# Fitting a two-helix binder to an SRPBCC family protein

How can a small protein cover a greasy, aromatic surface while also satisfying the lysines around it? That is the problem posed by this site on an SRPBCC family protein from Nitrososphaerota.

Target: MKNFYHEFEVNSGLDDVWEFYTNIRHLEIVSPKEIKLNIMQVSDEVLKEGTVAGLSGKLIIATKWYSKITYFGKYQYIDEMIQNENNMPPFKKWKHTHIFKEIDSYKTKVIDKIEFAMPYGFLGNILDFYIIFKLRKIFKYRKIATKKYLENKT

Starting binder: MSPAARREERRLARRRERLLERVVRVYNEYEATPSGSPKALRLKARMKRILAEISAVMKELAAVQ

The target offers helical residues, including L123, I126, Y130, F133 and K134, and loops bearing K58, I60, I61, M88, Y120 and F122. Binder positions discussed up to 30 lie in helix 1, and those from 44 onward in helix 2. All structures and binding effects here, however plausible, are computed rather than measured.

Each step alters the best design so far and is compared with it. Changes carry forward only where stated.

## Step 1: V24M, N28H

Problem: Binder V24 nestles against target I60, I61 and Y120, and binder N28 against target M88. How do V24M and N28H affect binding?

Solution: The variant probably underperforms the starting design. It cannot be placed reliably, so the cause is uncertain; methionine may overfill valine's niche.

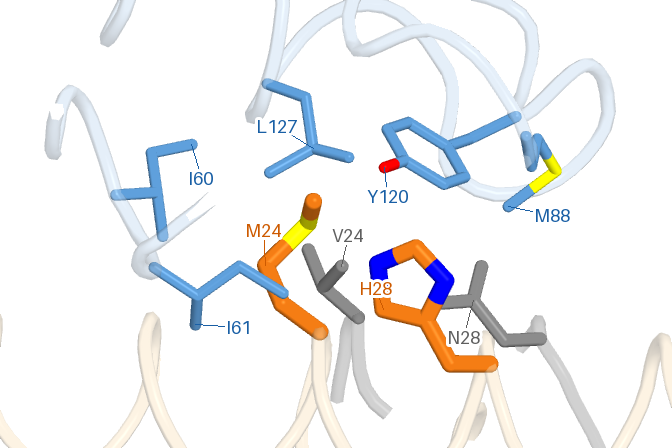
V24M and N28H near target I60, I61 and M88, with old side chains gray, new ones orange and target residues blue. These views use one predicted model apiece and draw its polar contacts as dashes; the text follows the consensus of the predictions, so the two can differ.

## Step 2: R16A, E17F, Y30H

Problem: Binder R16 rests on target Y130, binder E17 hydrogen-bonds to it, and binder Y30 grazes target F122. Does the R16A, E17F, Y30H variant bind more tightly?

Solution: No; predicted binding is far weaker, with no dependable pose. Phenylalanine cannot make glutamate's hydrogen bond, which may contribute.

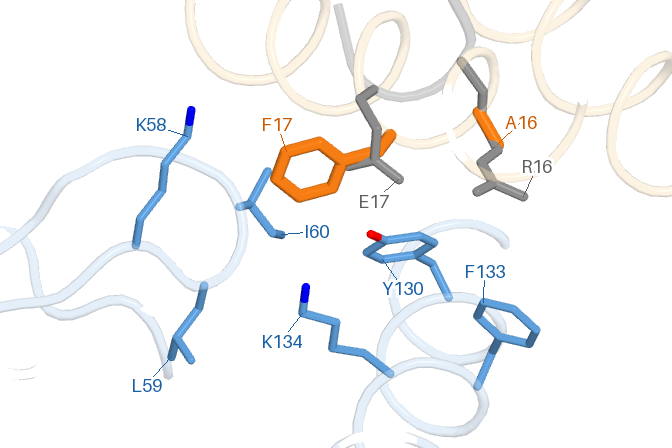
E17F and R16A near target Y130, F133 and K134.

## Step 3: E17D, R25F

Problem: Binder E17 hydrogen-bonds to target Y130, while binder R25 brushes target I61. Are E17D and R25F a gain or a loss?

Solution: Seemingly neither; the prediction is a wash. The shorter acid keeps the hydrogen bond, and binder F25 lies against target I61 without evident benefit.

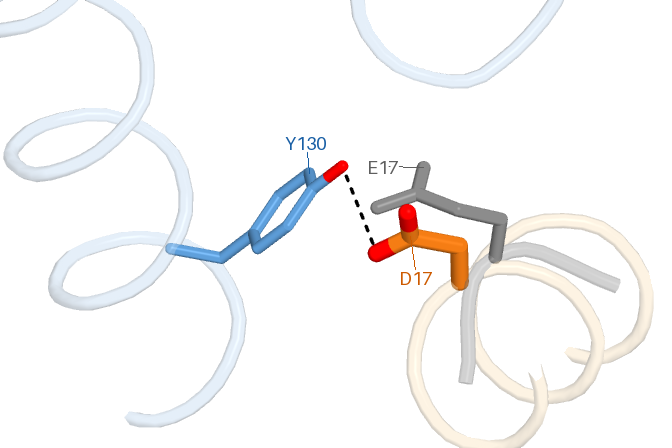
E17D beside target Y130.

## Step 4: Y30R, K44E

Problem: Binder Y30 skims target F122, and binder K44 leans on it. Do Y30R and K44E make a better, worse or equivalent binder?

Solution: A predicted worse binder, with an uncertain pose. Perhaps the target's ring prefers an aromatic neighbor and lysine's long hydrocarbon stem.

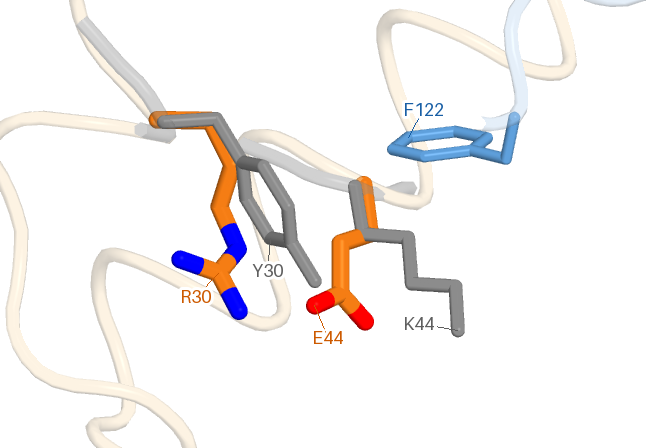
K44E and Y30R around target F122.

## Step 5: E17M, V24Y

Problem: Binder E17 hydrogen-bonds to target Y130, and binder V24 sits among target I60, I61 and Y120. True or false: E17M with V24Y costs binding.

Solution: True; much predicted binding is lost, and no convincing pose emerges. Removing the acid or crowding valine's niche could each be responsible.

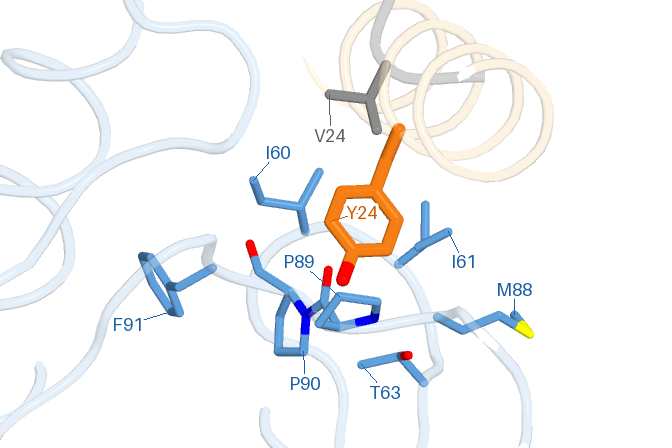
V24Y near target I60, I61 and M88.

## Step 6: E17D, N28F, Y30W

Problem: Binder E17, N28 and Y30 meet target Y130, M88 and, faintly, F122, respectively. Do E17D, N28F and Y30W strengthen or weaken the complex?

Solution: They strengthen it in the model, and all carry forward. Binder D17 keeps the hydrogen bond, F28 spreads over target M88, P89 and Y120, and binder W30 covers target F122. Since E17D was part of a neutral pair earlier, the larger rings plausibly help by burying greasy loop surface.

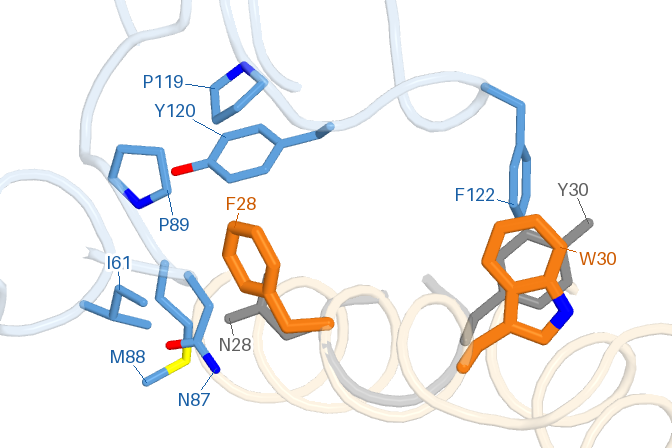
N28F and Y30W near target M88, P89, Y120 and F122.

## Step 7: L20Q, E21D, W30F

Problem: Binder L20 touches target L127 and Y130, binder E21 pairs with target K58 and touches I61, and binder W30 covers target F122. How do L20Q, E21D and W30F compare?

Solution: They probably underperform the best design so far by a wide margin. The pose is unresolved, but glutamine may be too polar here, or aspartate too short for the salt bridge.

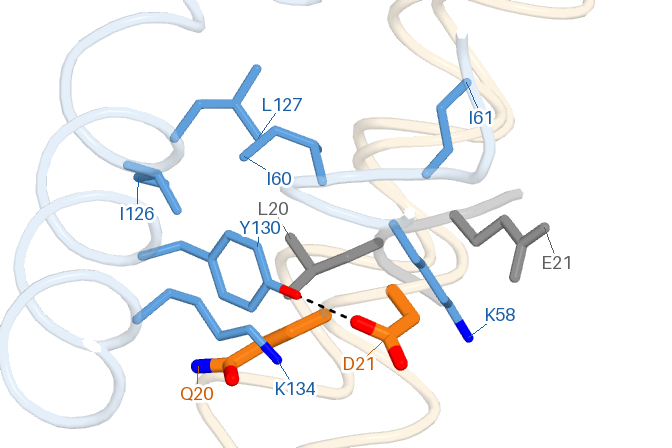
E21D and L20Q near target K58, L127 and Y130.

## Step 8: R16A, L20A

Problem: Binder R16 and L20 both lie against target Y130, with L20 also reaching target L127. Do R16A and L20A tighten binding?

Solution: Yes, predicted binding is far tighter, and both carry forward. The alanines still touch target Y130. Binder A13 now meets target F133, binder I54 meets target I126, and binder D17 gains a salt bridge to target K134. Smaller side chains apparently let the helices settle closer, although neither change is tested alone.

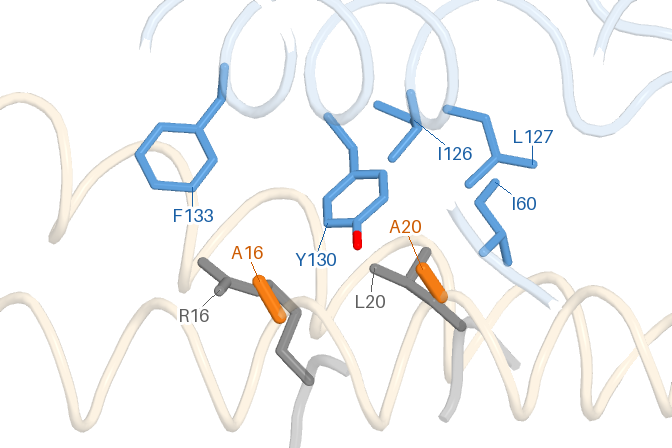
L20A and R16A near target L127, Y130 and F133.

## Step 9: D17L, M58Q

Problem: Binder D17 bonds with target Y130 and K134, while binder M58 contacts target Y130 and F133. Are D17L and M58Q a gain or a loss?

Solution: Seemingly a large loss in predicted binding. Leucine touches the same partners without the polar bonds, and glutamine only grazes target I126 and F129. Other helix 2 contacts disappear, suggesting that each side chain has the wrong polarity.

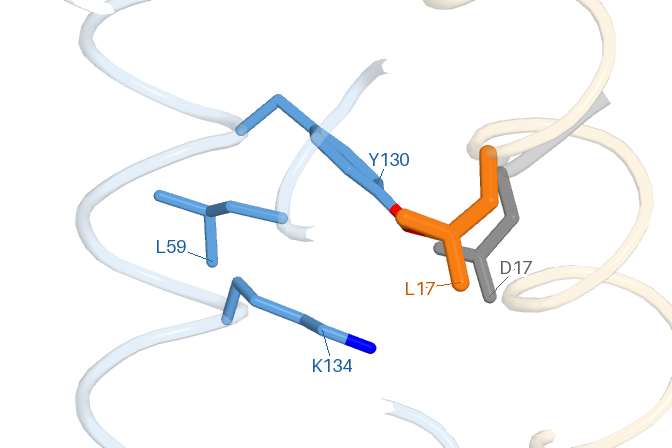
D17L beside target Y130 and K134.

## Step 10: A20P, I54D

Problem: Binder A20 touches target Y130, and binder I54 touches target I126. Is the A20P, I54D variant better, worse or equivalent?

Solution: Much worse by prediction, with no trustworthy placement. Proline may disrupt helix 1, while aspartate would put charge against hydrocarbon.

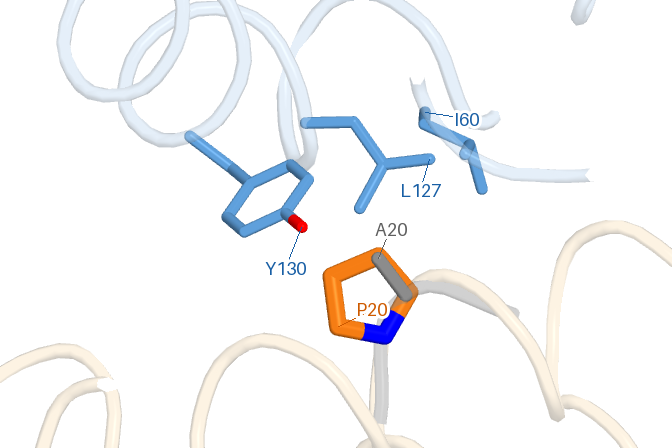
A20P near target I60, L127 and Y130.

## Step 11: E21K, L61Y

Problem: Binder E21 forms a salt bridge with target K58, and binder L61 rests on target F133. True or false: E21K with L61Y costs binding.

Solution: True, predicted binding falls. Tyrosine keeps leucine's contact, but the new lysine sits near target K58, making repulsion the likelier cause.

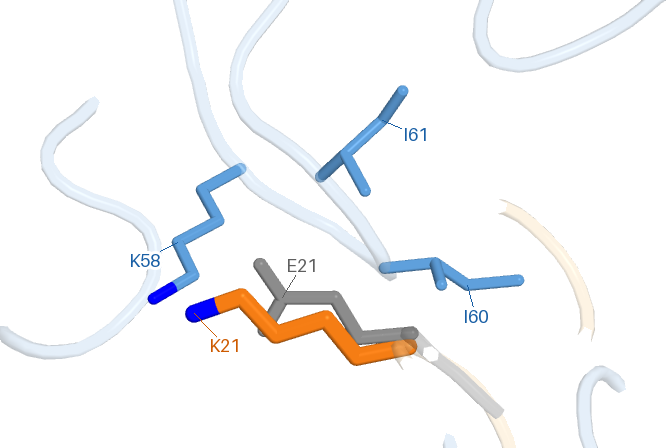
E21K near target K58, I60 and I61.

## Step 12: D17H, E21A

Problem: Binder D17 engages target Y130 and K134, and binder E21 engages target K58. Do D17H and E21A strengthen or weaken the complex?

Solution: They are expected to weaken it. Histidine keeps the hydrogen bond to target Y130, but both salt bridges vanish. A new one between binder E9 and target K137 apparently cannot compensate.

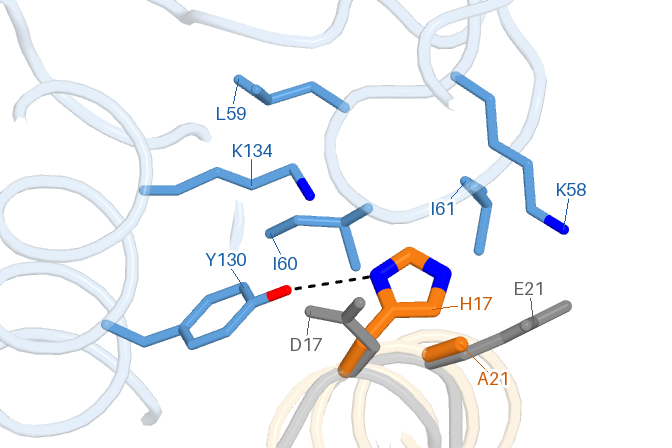
D17H and E21A near target K58, Y130 and K134.

## Step 13: A16R, Y27E

Problem: Binder A16 touches target Y130, and binder Y27 lies along target Y120, G121, F122 and L123. How do A16R and Y27E affect binding?

Solution: The variant probably falls far short of the best design so far. Glutamate covers less of that stretch. Arginine reaches target F133, but binder A13 and M58 lose it and the bridge to target K134 breaks, suggesting that bulk pries the surfaces apart.

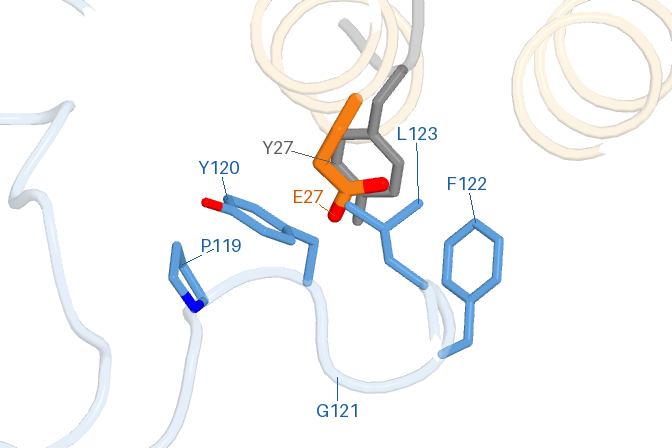
Y27E beside target residues P119 through L123.

## Step 14: V26I, M58L

Problem: Binder V26 has no lasting target contact, while binder M58 meets target Y130 and F133. Do V26I and M58L tighten binding?

Solution: Yes, modelled binding is tighter, and both carry forward. Binder L58 keeps methionine's partners and adds target F129, so branched leucine may fit these rings better. Binder I26 still lacks steady contact, though it could help indirectly.

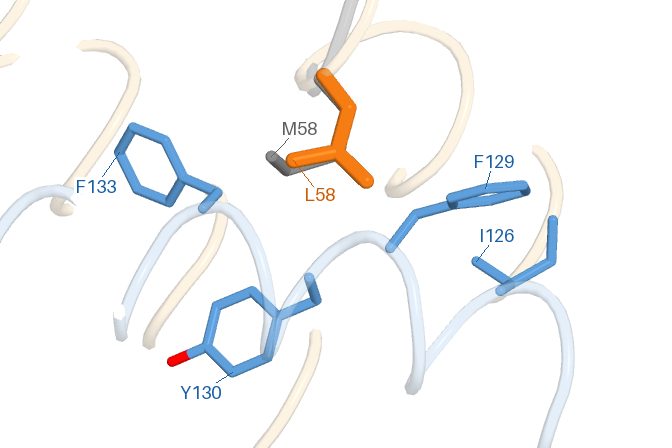
M58L among target F129, Y130 and F133.

## Step 15: A20P, W30F

Problem: Binder A20 contacts target Y130, and binder W30 contacts target F122. Are A20P and W30F a gain or a loss?

Solution: Seemingly a heavy loss in computed binding. Both positions keep their partners, but binder A13 and A16 lift away from the target, consistent with proline distorting the helix.

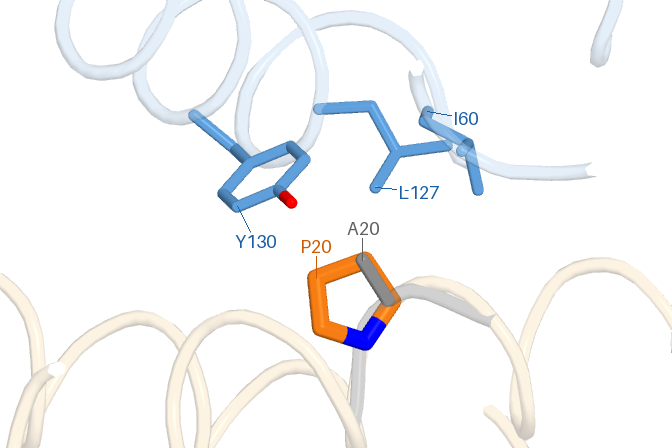
A20P beside target L127 and Y130.

## Step 16: A16F, R25W

Problem: Binder A16 rests on target Y130, and binder R25 on target I61. Do A16F and R25W make a better, worse or equivalent binder?

Solution: A far worse binder, as modelled. Tryptophan retains arginine's contact. Phenylalanine touches target Y130 and F133 while binder L58 loses both, so the added ring may displace helix 2.

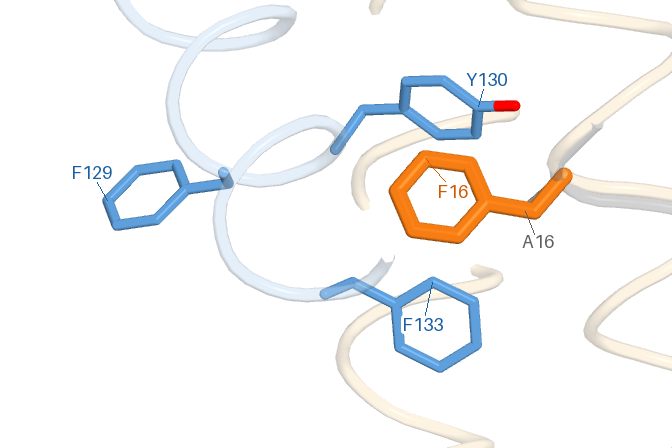
A16F near target F129, Y130 and F133.

## Step 17: A16L, D17K, E21F

Problem: Binder A16 and D17 meet target Y130, and binder D17 and E21 pair with target K134 and K58, respectively. True or false: A16L, D17K and E21F cost binding.

Solution: True; the predicted loss is large. Leucine reaches target F133 and phenylalanine meets target I61, but both salt bridges and the hydrogen bond disappear. Extra greasy contact seems a poor substitute.

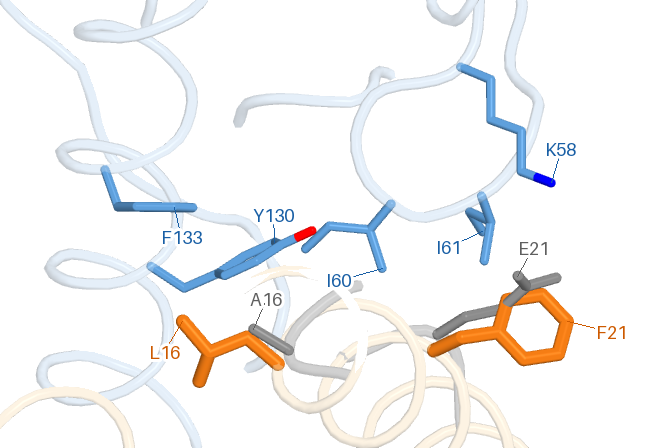
E21F and A16L near target K58, I61, Y130 and F133.

## Step 18: E21W, L51F, S55M

Problem: Binder E21 pairs with target K58, binder L51 touches target L123 and I126, and binder S55 skims target I126. Do E21W, L51F and S55M strengthen or weaken the complex?

Solution: They greatly weaken the predicted complex. Tryptophan trades the salt bridge for contact with target I61, phenylalanine loses target L123, and methionine reaches target F129. Binder M47 and I54 also lose contacts, suggesting crowding along helix 2.

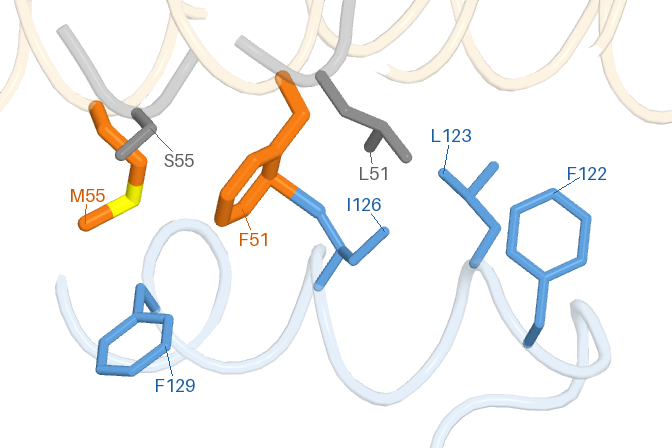
L51F and S55M near target L123, I126 and F129.

## What this target wants

The best design overall comes from step 14 and combines R16A, E17D, L20A, V26I, N28F, Y30W and M58L. It is predicted to bind far better than the start, with a confidently modelled interface.

Final binder: MSPAARREERRLARRADRLAERVVRIYFEWEATPSGSPKALRLKARMKRILAEISAVLKELAAVQ

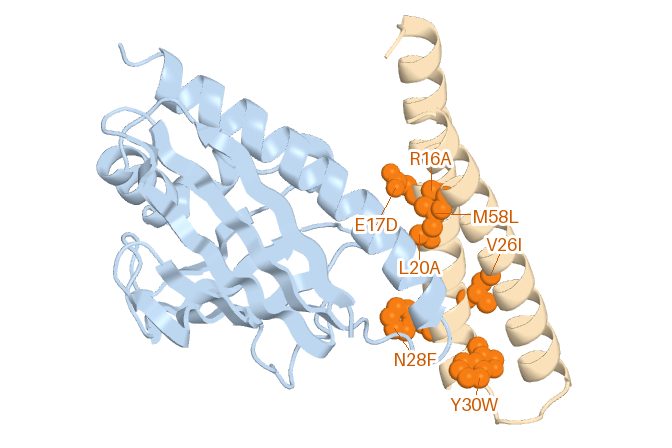
The final complex, with the target pale blue, the binder pale orange and side chains that differ from the start as orange spheres.

Because changes came in groups, individual preferences remain inferences. The predictions favor alanines at binder positions 16 and 20 against target Y130, and acids at binder positions 17 and 21 facing target K134 and K58. Over the target's loops they favor compact V24 and aromatic Y27, F28 and W30 on the binder. Its helix 2 is best served by hydrophobic M47, L51, I54, L58 and L61, covering the target from F122 to F133.

They disfavor bulk at binder positions 16 and 24, proline within helix 1, polar replacements on the greasy face, and giving up either salt bridge for more hydrophobic contact.